Designing a minibinder against a DUF924 family protein

A tryptophan on one of the target's helices offers its broad indole ring to the binder, amid a stretch of hydrophobic side chains edged with charges. The target is a DUF924 family protein from Pseudomonadota, possibly just one domain of it, and the binder has 71 residues in three helices. All structures here are modeled, so every binding effect is a prediction rather than a measurement.

Target sequence: MTAPSTDPAWVRDVLTFWFDELGRKSWFAKDDAIDEAIKTRFAPLIDEINVRPVEEVGVDVRIFPLEHRVFLYLPFEHSEALPDQLRSVELISTVEDEEFTRHAEAHRDVIARFGRFPHRNAILGRSSTPEEIAFLEQPGSSF

Starting binder: MSEKEKKEEEARALLLLLNPIAARIGNFSIKDAKKLKIFDKYNNLMKKFVEEPISSEELKELIEILKKLFQ

Co-folded model of the target and the binder:
């Protein structure tokens, strides 16, 4: 009988996927095929979460390695509230990675300019302004 | 590794799994207003985690919200 691993197999699978298999370019690439592959690969884990006892863990963001913290800051980056966007840039900049900072600044600039993400207008039933329509015709307007 | 340390590492990995997957699905794949609102609810709860440690009740809520996003 062998001693249990300190990293459960699913923890290793998650970390290996993000940091060994999926390159940084793919983290932010718009690609429905990647998103479907993620759902398919991790559907068994999502199903298993229901049977795992959930205990209070008291996890503090500071226990995360610096480069992993960027993933925790993304909720601020996806907000249509300007204060959240300002917080996003502040938090993501502490990672000291030019690419992550550029992504955060791009999101902030859109909210500063329009007060919302124009690429969400259609699905939310919001009419786009002429300026937003012109913006939506540019590459990268939906990140 | 202690039992407490093991539980902390599992919670970290779970949050690393759930948050980036939810962010990709929410940002790139959401096709309707209902799922976008569920994504906003997930994000609001995760923003609290950046400021304060997450409770077991909040972790359960994050998991249930994420399951709705996968549907």
């Amino acid at each position: 009988m062998t001693a249990p691993s300190t990293d459960p197999a699913w923890v290793r699978d998650v970390l290996t996927f993000w940091f060994d298999e999926l390159g940084r370019k793919s983290w932010f690439a718009k690609d429905d095929a990647i998103d479907e592959a993620i759902k398919t690969r991790f559907a068994p884990l999502i199903d298993e979460i229901n049977v795992r006892p959930v205990e209070e863990v008291g996890v503090d963001v500071r226990i995360f390695p610096l480069e992993h913290r960027v993933f925790l800051y993304l909720p601020f980056e996806h907000s249509e509230a300007l204060p959240d966007q300002l917080r996003s840039v502040e938090l993501i900049s502490t990672v000291e990675d030019e690419e992550f900072t550029r992504h955060a600044e791009a999101h902030r600039d859109v909210i500063a300019r329009f007060g919302r993400f124009p690429h969400r207008n259609a699905i939310l039933g919001r009419s786009s302004t002429p300026e937003e329509i012109a913006f939506l015709e540019q590459p990268g307007s939906s990140f | 590794m202690s039992e407490k340390e093991k539980k902390e590492e599992e919670a970290r990995a779970l949050l690393l799994l759930l948050n980036p997957i939810a962010a990709r699905i929410g940002n790139f794949s959401i096709k309707d207003a209902k799922k976008l609102k569920i994504f906003d609810k997930y994000n609001n709860l995760m923003k609290k985690f950046v400021e304060e440690p997450i409770s077991s009740e909040e972790l359960k809520e994050l998991i249930e919200i994420l399951k709705k996003l996968f549907q």

That tryptophan is W18, and the binder's P20 and R24 start out against it. Each trial mutates the reference, meaning the best design so far. Mutated positions always belong to the binder, and the residues they touch belong to the target.

1. We change F to I at position 28, ending helix 1, and N to P at position 43 in helix 2. The phenylalanine lies on the target's F28, A29 and K30, the asparagine on P75. Is the prediction a gain, a loss or a wash? A loss. The isoleucine finds no steady partner and the proline only grazes P75. Proline lacks a backbone NH, so it may also disturb the helix.

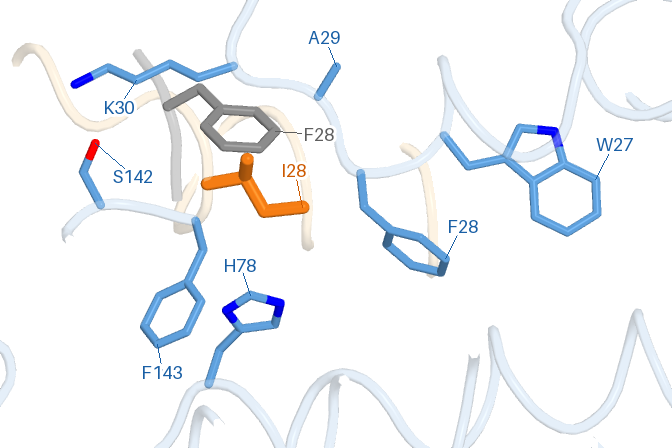
F to I at position 28 near target F28, A29 and K30, with the old side chain gray, the new one orange and target residues blue. Throughout, dashed lines are the polar contacts of just the one model drawn; the text counts only contacts that most of the models share.

2. Now take F to G at position 28 and F to N at position 49, where helix 2 rests on V59 and L72. Can you tell whether predicted affinity improves? No, it holds about steady. Glycine only brushes K30, and asparagine V59. New contacts elsewhere, including a hydrogen bond from binder N27 to H78, may compensate. Evidently neither ring is indispensable.

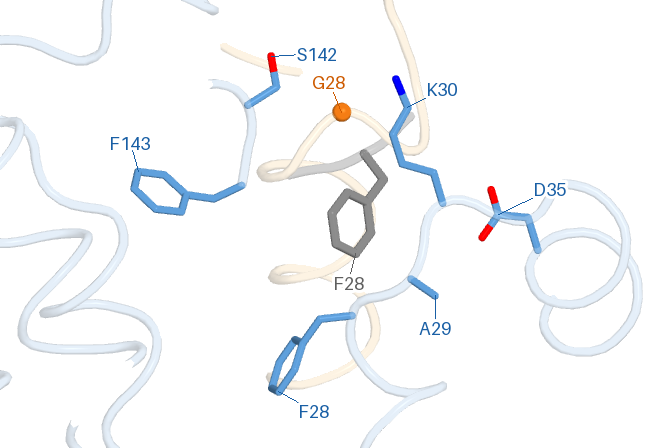
F to G at position 28, near target F28, A29 and K30.

3. Next come D to L at loop position 32, which skims I123, and K to E at position 67 in helix 3, which touches N50. Is this variant predicted to bind more poorly than the reference? Yes, more poorly. Leucine settles on nothing. Glutamate touches I46 and hydrogen-bonds to N50, but sits close to D47, and that repulsion may contribute.

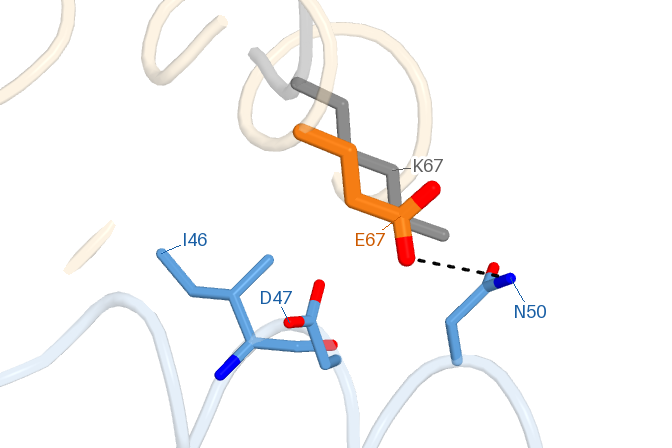
K to E at position 67, with target I46, D47 and N50.

4. In helix 1 we try L to F at position 14, against W10 and I49, and N to S at position 19, which touches P75 and hydrogen-bonds to the F71 backbone. Is it true that predicted binding changes very little? False; it improves. Phenylalanine keeps only I49, serine lightly touches F71 and L72, and binder L17 and L18 gain W10 and L45, respectively. The helix may seat better overall. Both mutations enter the reference.

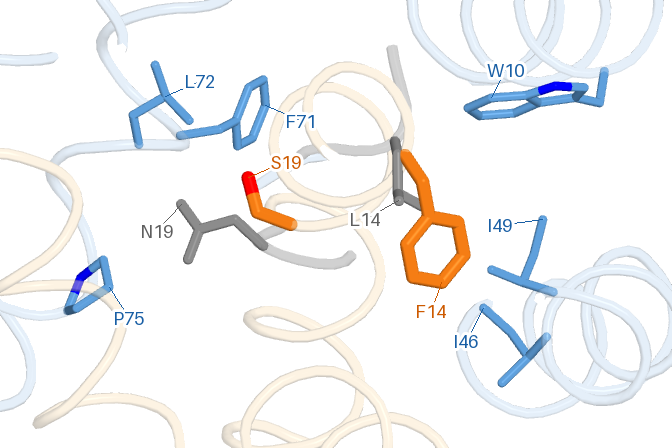
L to F at position 14 and N to S at position 19, with target W10, I49, F71 and P75.

5. Consider I to V at position 21, nestled among V14, W18, I38 and F42, with F to D at position 39, which lies on H78. Does the model give a gain, a loss or a wash? A loss. Valine reaches only I38, and aspartate has no lasting contact. Both sites give up hydrophobic packing, a plausible cause.

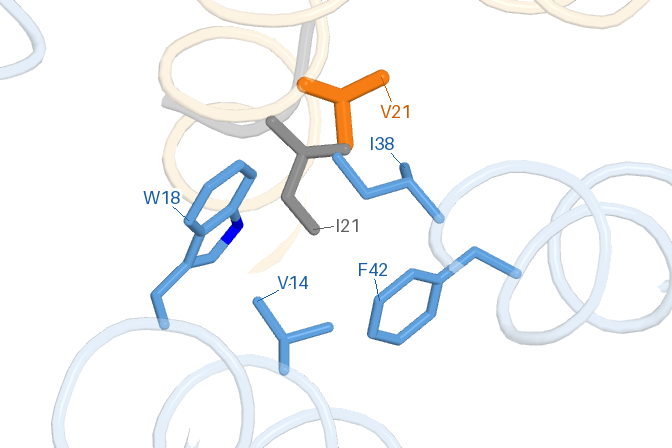
I to V at position 21, among target V14, W18, I38 and F42.

6. This trial combines R to Y at position 12, K to R at position 31, L to M at position 36 and I to V at position 54. R12 touches V59 and bonds to the G58 backbone, K31 grazes I123, L36 covers R120, I123 and L124, and I54 pairs backbones with V57. Would you expect better affinity? No, predicted affinity drops. Tyrosine switches to F64, while the others largely keep their partners. Binder I21 loses W18, but no single cause stands out.

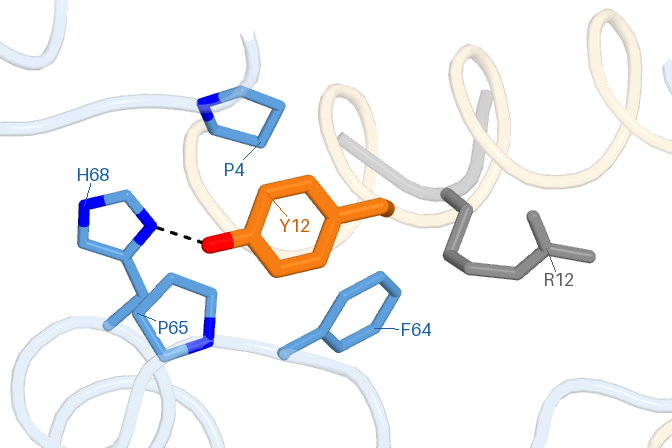
R to Y at position 12, with the old binder laid onto the new pose near target F64, P65 and H68.

7. We pair R to F at position 12, beside G58 and V59, with N to P at position 43, on P75. Is this a poorer binder in the model? Yes, far poorer. No reliable bound arrangement emerges, so there are no new contacts to read. A proline within helix 2 is again a suspect, though the phenylalanine may share the blame.

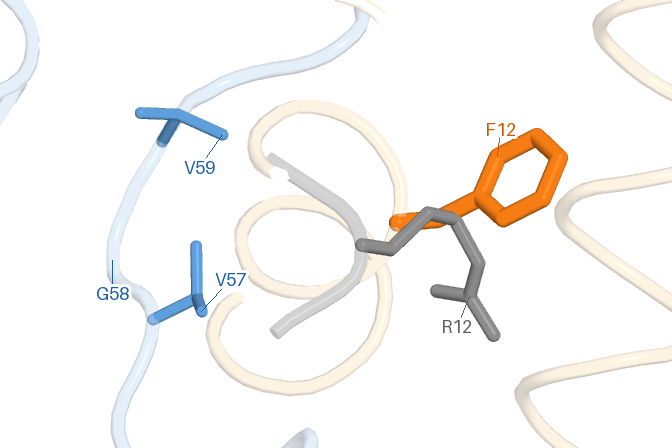
R to F at position 12, with target V57, G58 and V59.

8. Here we make R to K at position 12, L to N at position 16, P to M at position 20 and F to M at position 70. R12 meets G58 and V59; L16 meets V59, F64 and L72; P20 meets W18 and F71; and F70, in helix 3, meets K39, F42, A43 and I46. Is it true that computed binding barely moves? False; it improves. Lysine lies on I63 and F64, asparagine keeps F64, M20 adds F19, and M70 keeps K39 and A43. Replacing proline may steady helix 1 while filling an aromatic patch, although no mutation is tested alone. All four carry forward.

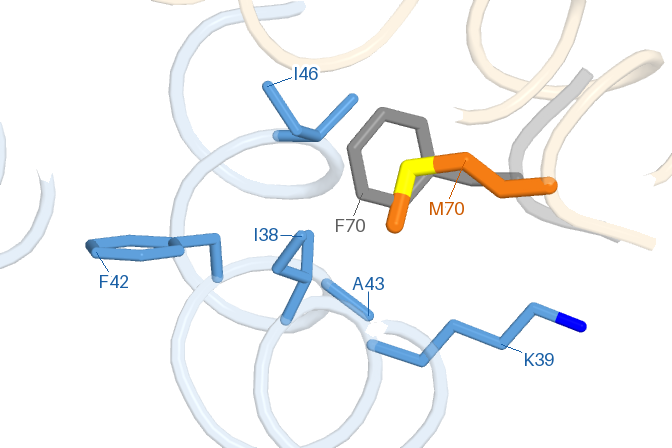
F to M at position 70, near target K39, F42, A43 and I46.

9. Try I to Y at position 25, which has no steady partner, and I to V at loop position 54, which brushes V59. Is a gain, a loss or a wash predicted? A loss. Tyrosine merely grazes K39, and valine skims V57 through V59. Binder F49 loses V59, V61 and F64, suggesting that the shorter side chain may unsettle this corner.

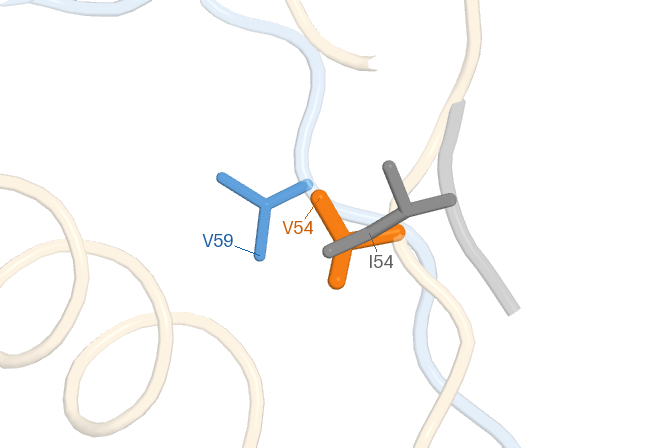
I to V at position 54, beside target V59.

10. We introduce K to E at position 4, R to Q at position 24, F to L at position 39 and N to R at position 43. K4 has no stable contact, F39 touches H78 and N43 touches P75. R24 lies on W18, I34 and I38, forms a salt bridge with D35 and hydrogen-bonds to the backbone of S26, W27 and A29. Does modeled affinity improve? No, it drops. Glutamine keeps the packing but loses those polar links, probably a substantial cost. Leucine also lets go of H78, the new arginine approaches the like-charged R120, and glutamate just brushes V57.

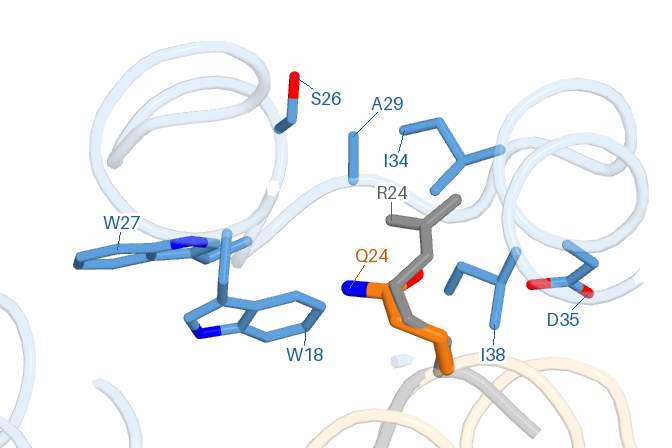
R to Q at position 24, with target W18, S26, W27, A29 and D35.

11. Next are F to D at position 28, over the target's F28, A29 and K30, and M to Y at position 46, on P75. Should we expect a poorer binder than the reference? Yes, the prediction is much poorer. Aspartate barely reaches K30, H119 and S142, while tyrosine adds L72. Since glycine was tolerated earlier, ring loss alone is an unlikely explanation; the new charge or tyrosine's bulk may shift the fit.

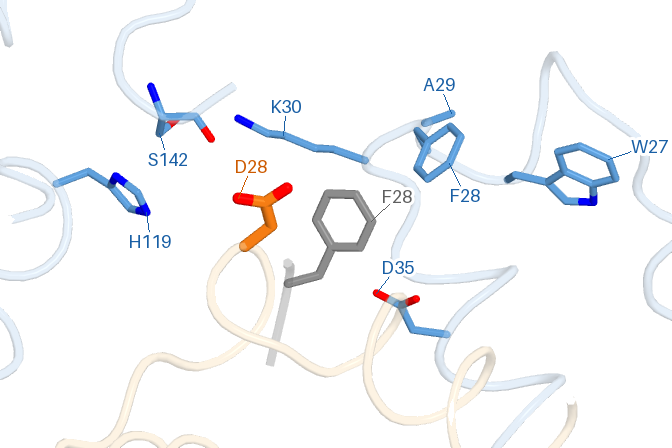
F to D at position 28, near target F28, K30, H119 and S142.

12. Take D to Y at position 32, which grazes I123, and F to W at position 49, now surrounded by V59, D60, V61, F64 and L72. Is it true that this makes little predicted difference? False; binding deteriorates. Tyrosine still only grazes I123, and tryptophan retains just V59. The larger ring may not fit this hollow.

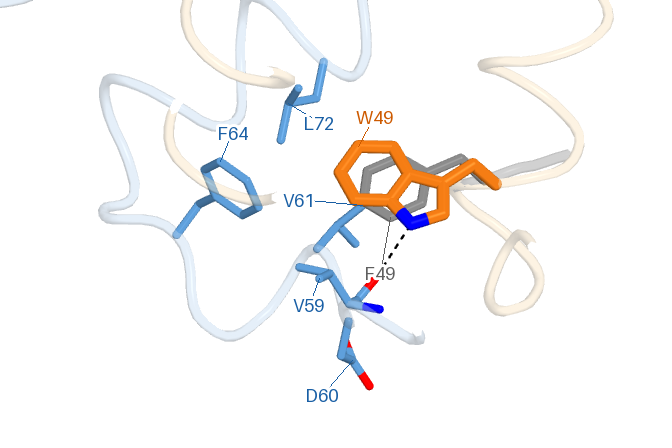
F to W at position 49, among target V59, D60, V61, F64 and L72.

13. We apply K to R at position 12, on I63 and F64, and F to P at position 28, on the target's F28, A29 and K30. Is the computed result a gain, a loss or a wash? A loss. Arginine keeps lysine's partners, whereas proline only skims K30 and F143. That points tentatively to proline, whose rigidity could distort the end of helix 1.

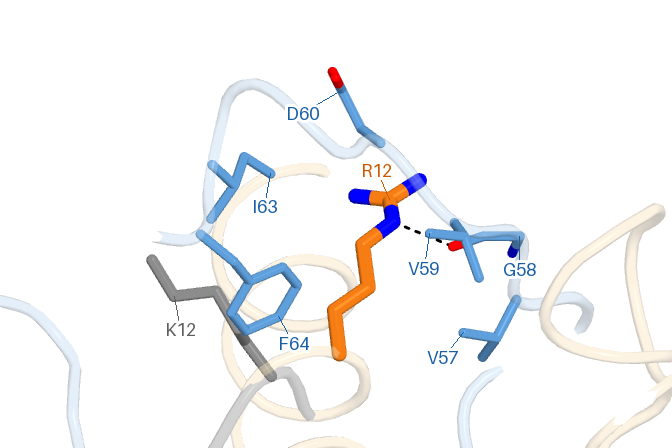
K to R at position 12, near target I63 and F64.

14. Now come K to W at position 12, again on I63 and F64, and P to K at loop position 53, on G58. Can you say whether predicted affinity rises? No, it falls. Tryptophan contacts L15, F64 and H68, and the new lysine finds no partner. Binder N16 and F49 both lose F64, perhaps through crowding by the indole or a looser loop.

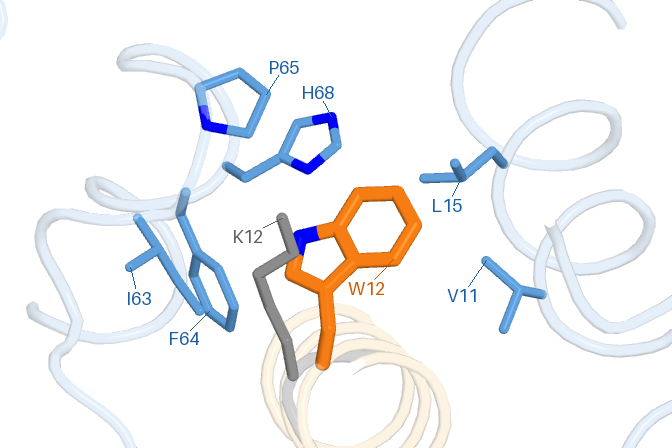
K to W at position 12, with target L15, I63, F64 and H68.

15. In helix 1 we make K to E at position 7, which brushes P53, and L to E at position 15, which rests on F64. Is the variant a poorer binder by prediction? Yes, by a wide margin. E7 has no steady contact, E15 moves to V59, and binder F49 loses F64 and L72. Burying a carboxylate among hydrophobic side chains is probably costly.

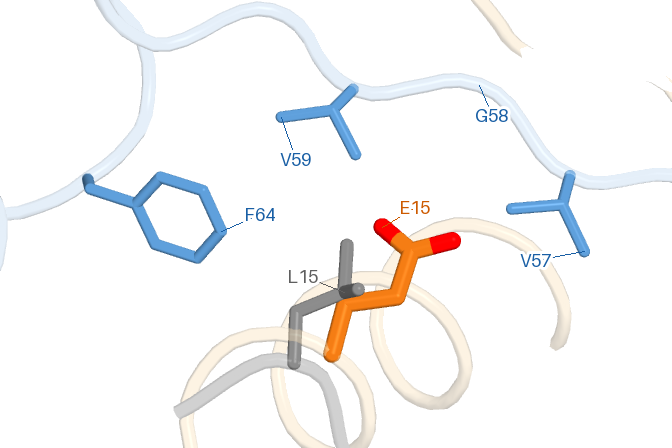
L to E at position 15, near target V59 and F64.

16. Consider F to M at position 28, on the target's F28, A29 and K30, with V to L at position 50, on Y73, F76 and L91. Is it true that modeled binding hardly changes? False; it worsens. Methionine keeps its partners and adds D35. Leucine keeps F76 but trades the others for L72, which binder F49 loses along with V61 and F64. The extra bulk may displace that neighbor.

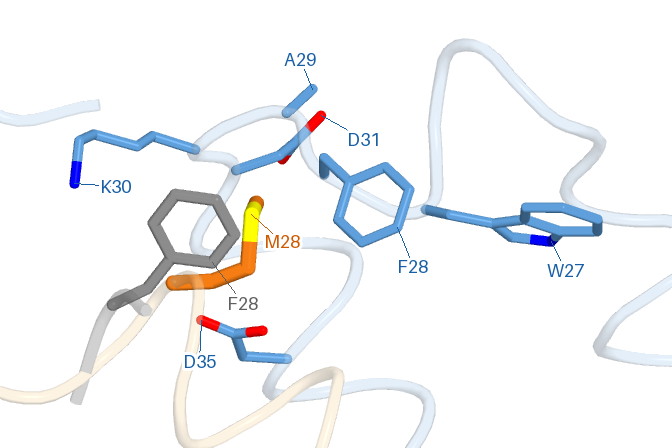
F to M at position 28, with target F28, A29, K30 and D35.

17. We combine K to I at position 12, M to T at position 20, F to L at position 39 and V to I at position 50. The old residues touch, in order, I63 and F64; W18, F19 and F71; H78; and Y73, F76 and L91. Do you predict a gain, a loss or a wash? The model gives a loss. I12 keeps its partners, threonine gives up F19 and leucine gives up H78. I50 swaps L91 for L72, and binder F49 suffers the same losses as before, again suggesting crowding.

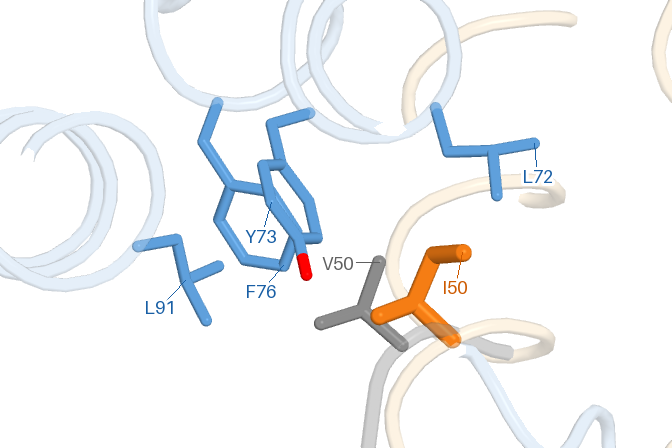
V to I at position 50, among target L72, Y73, F76 and L91.

18. Try E to L at position 8 in helix 1, which skims G58 and V59, and S to T at loop position 55, which has no steady contact. Does predicted affinity improve? Yes, it does. Leucine settles on V57, V59 and I63, threonine brushes V54 and E55, and binder I54 gains a backbone hydrogen bond with V59. Leucine plausibly suits this nonpolar patch better than a charge does, though threonine may help. Both join the reference.

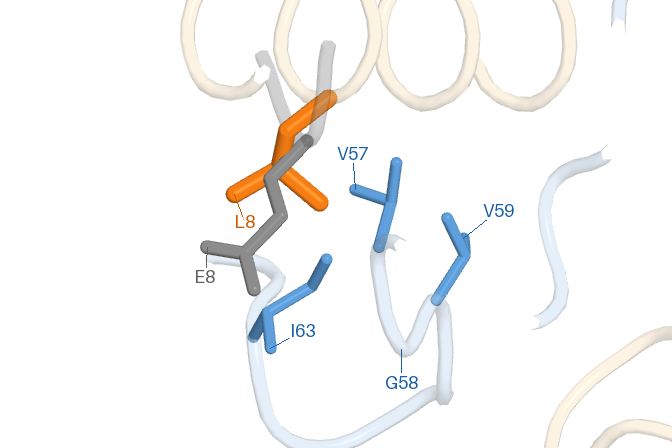
E to L at position 8, with target V57, G58, V59 and I63.

19. We make N to I at position 27, which lightly touches the target's F28 and H78, and I to V at position 54, which packs against V59 and bonds to its backbone. Is this predicted to be a poorer binder? Yes, poorer. The new isoleucine rests on target F28, but valine loses its hold on V59. Every variant with this valine fares worse, hinting that the longer side chain helps position the loop.

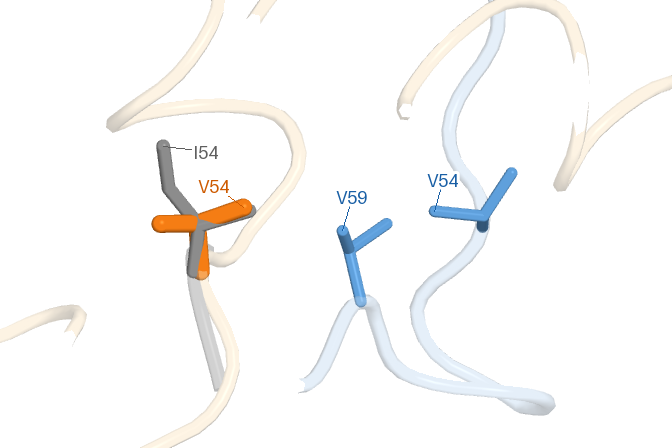
I to V at position 54, near target V54 and V59.

The best design comes from trial 18 and includes the mutations of trials 4 and 8. It is predicted to bind far better than the start, with a confidently modeled interface.

Final binder: MSEKEKKLEEAKAFLNLLSMIAARIGNFSIKDAKKLKIFDKYNNLMKKFVEEPITSEELKELIEILKKLMQ

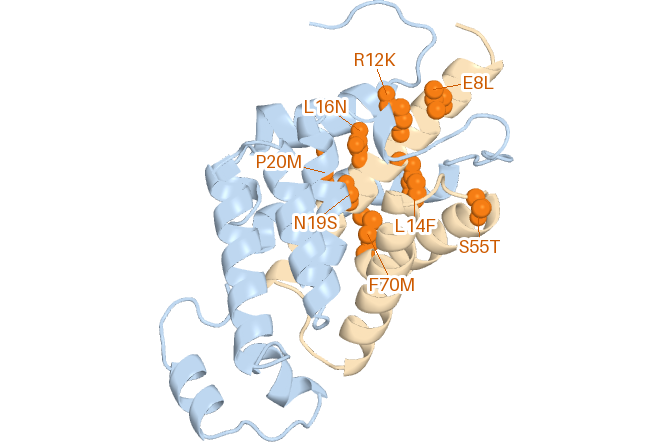
The final complex, with the target pale blue, the binder pale orange and side chains that differ from the start as orange spheres.

What does this target want? Because mutations come in groups, preferences at single positions remain inferences. The predictions favor hydrophobic side chains along binder helix 1: L8 on target V57, V59 and I63, F14 on I49, L15 on F64, M20 on W18, F19 and F71, and I21 on I38. They favor arginine at position 24, which reaches both target D35 and the nearby loop backbone. Binder K12, N16 and S19 show that polar side chains can fit beside this hydrophobic strip.

Elsewhere, they favor keeping binder F39 on H78, a compact V50 against Y73 and F76, I54 beside V59 and a flexible M70 on K39 and A43. Phenylalanine fits positions 28 and 49, although one variant replaces both at little predicted cost. The predictions argue against proline at 28 or 43, aromatic rings at 12, larger side chains at 49 or 50, and acidic residues at 15, 28, 39 or 67.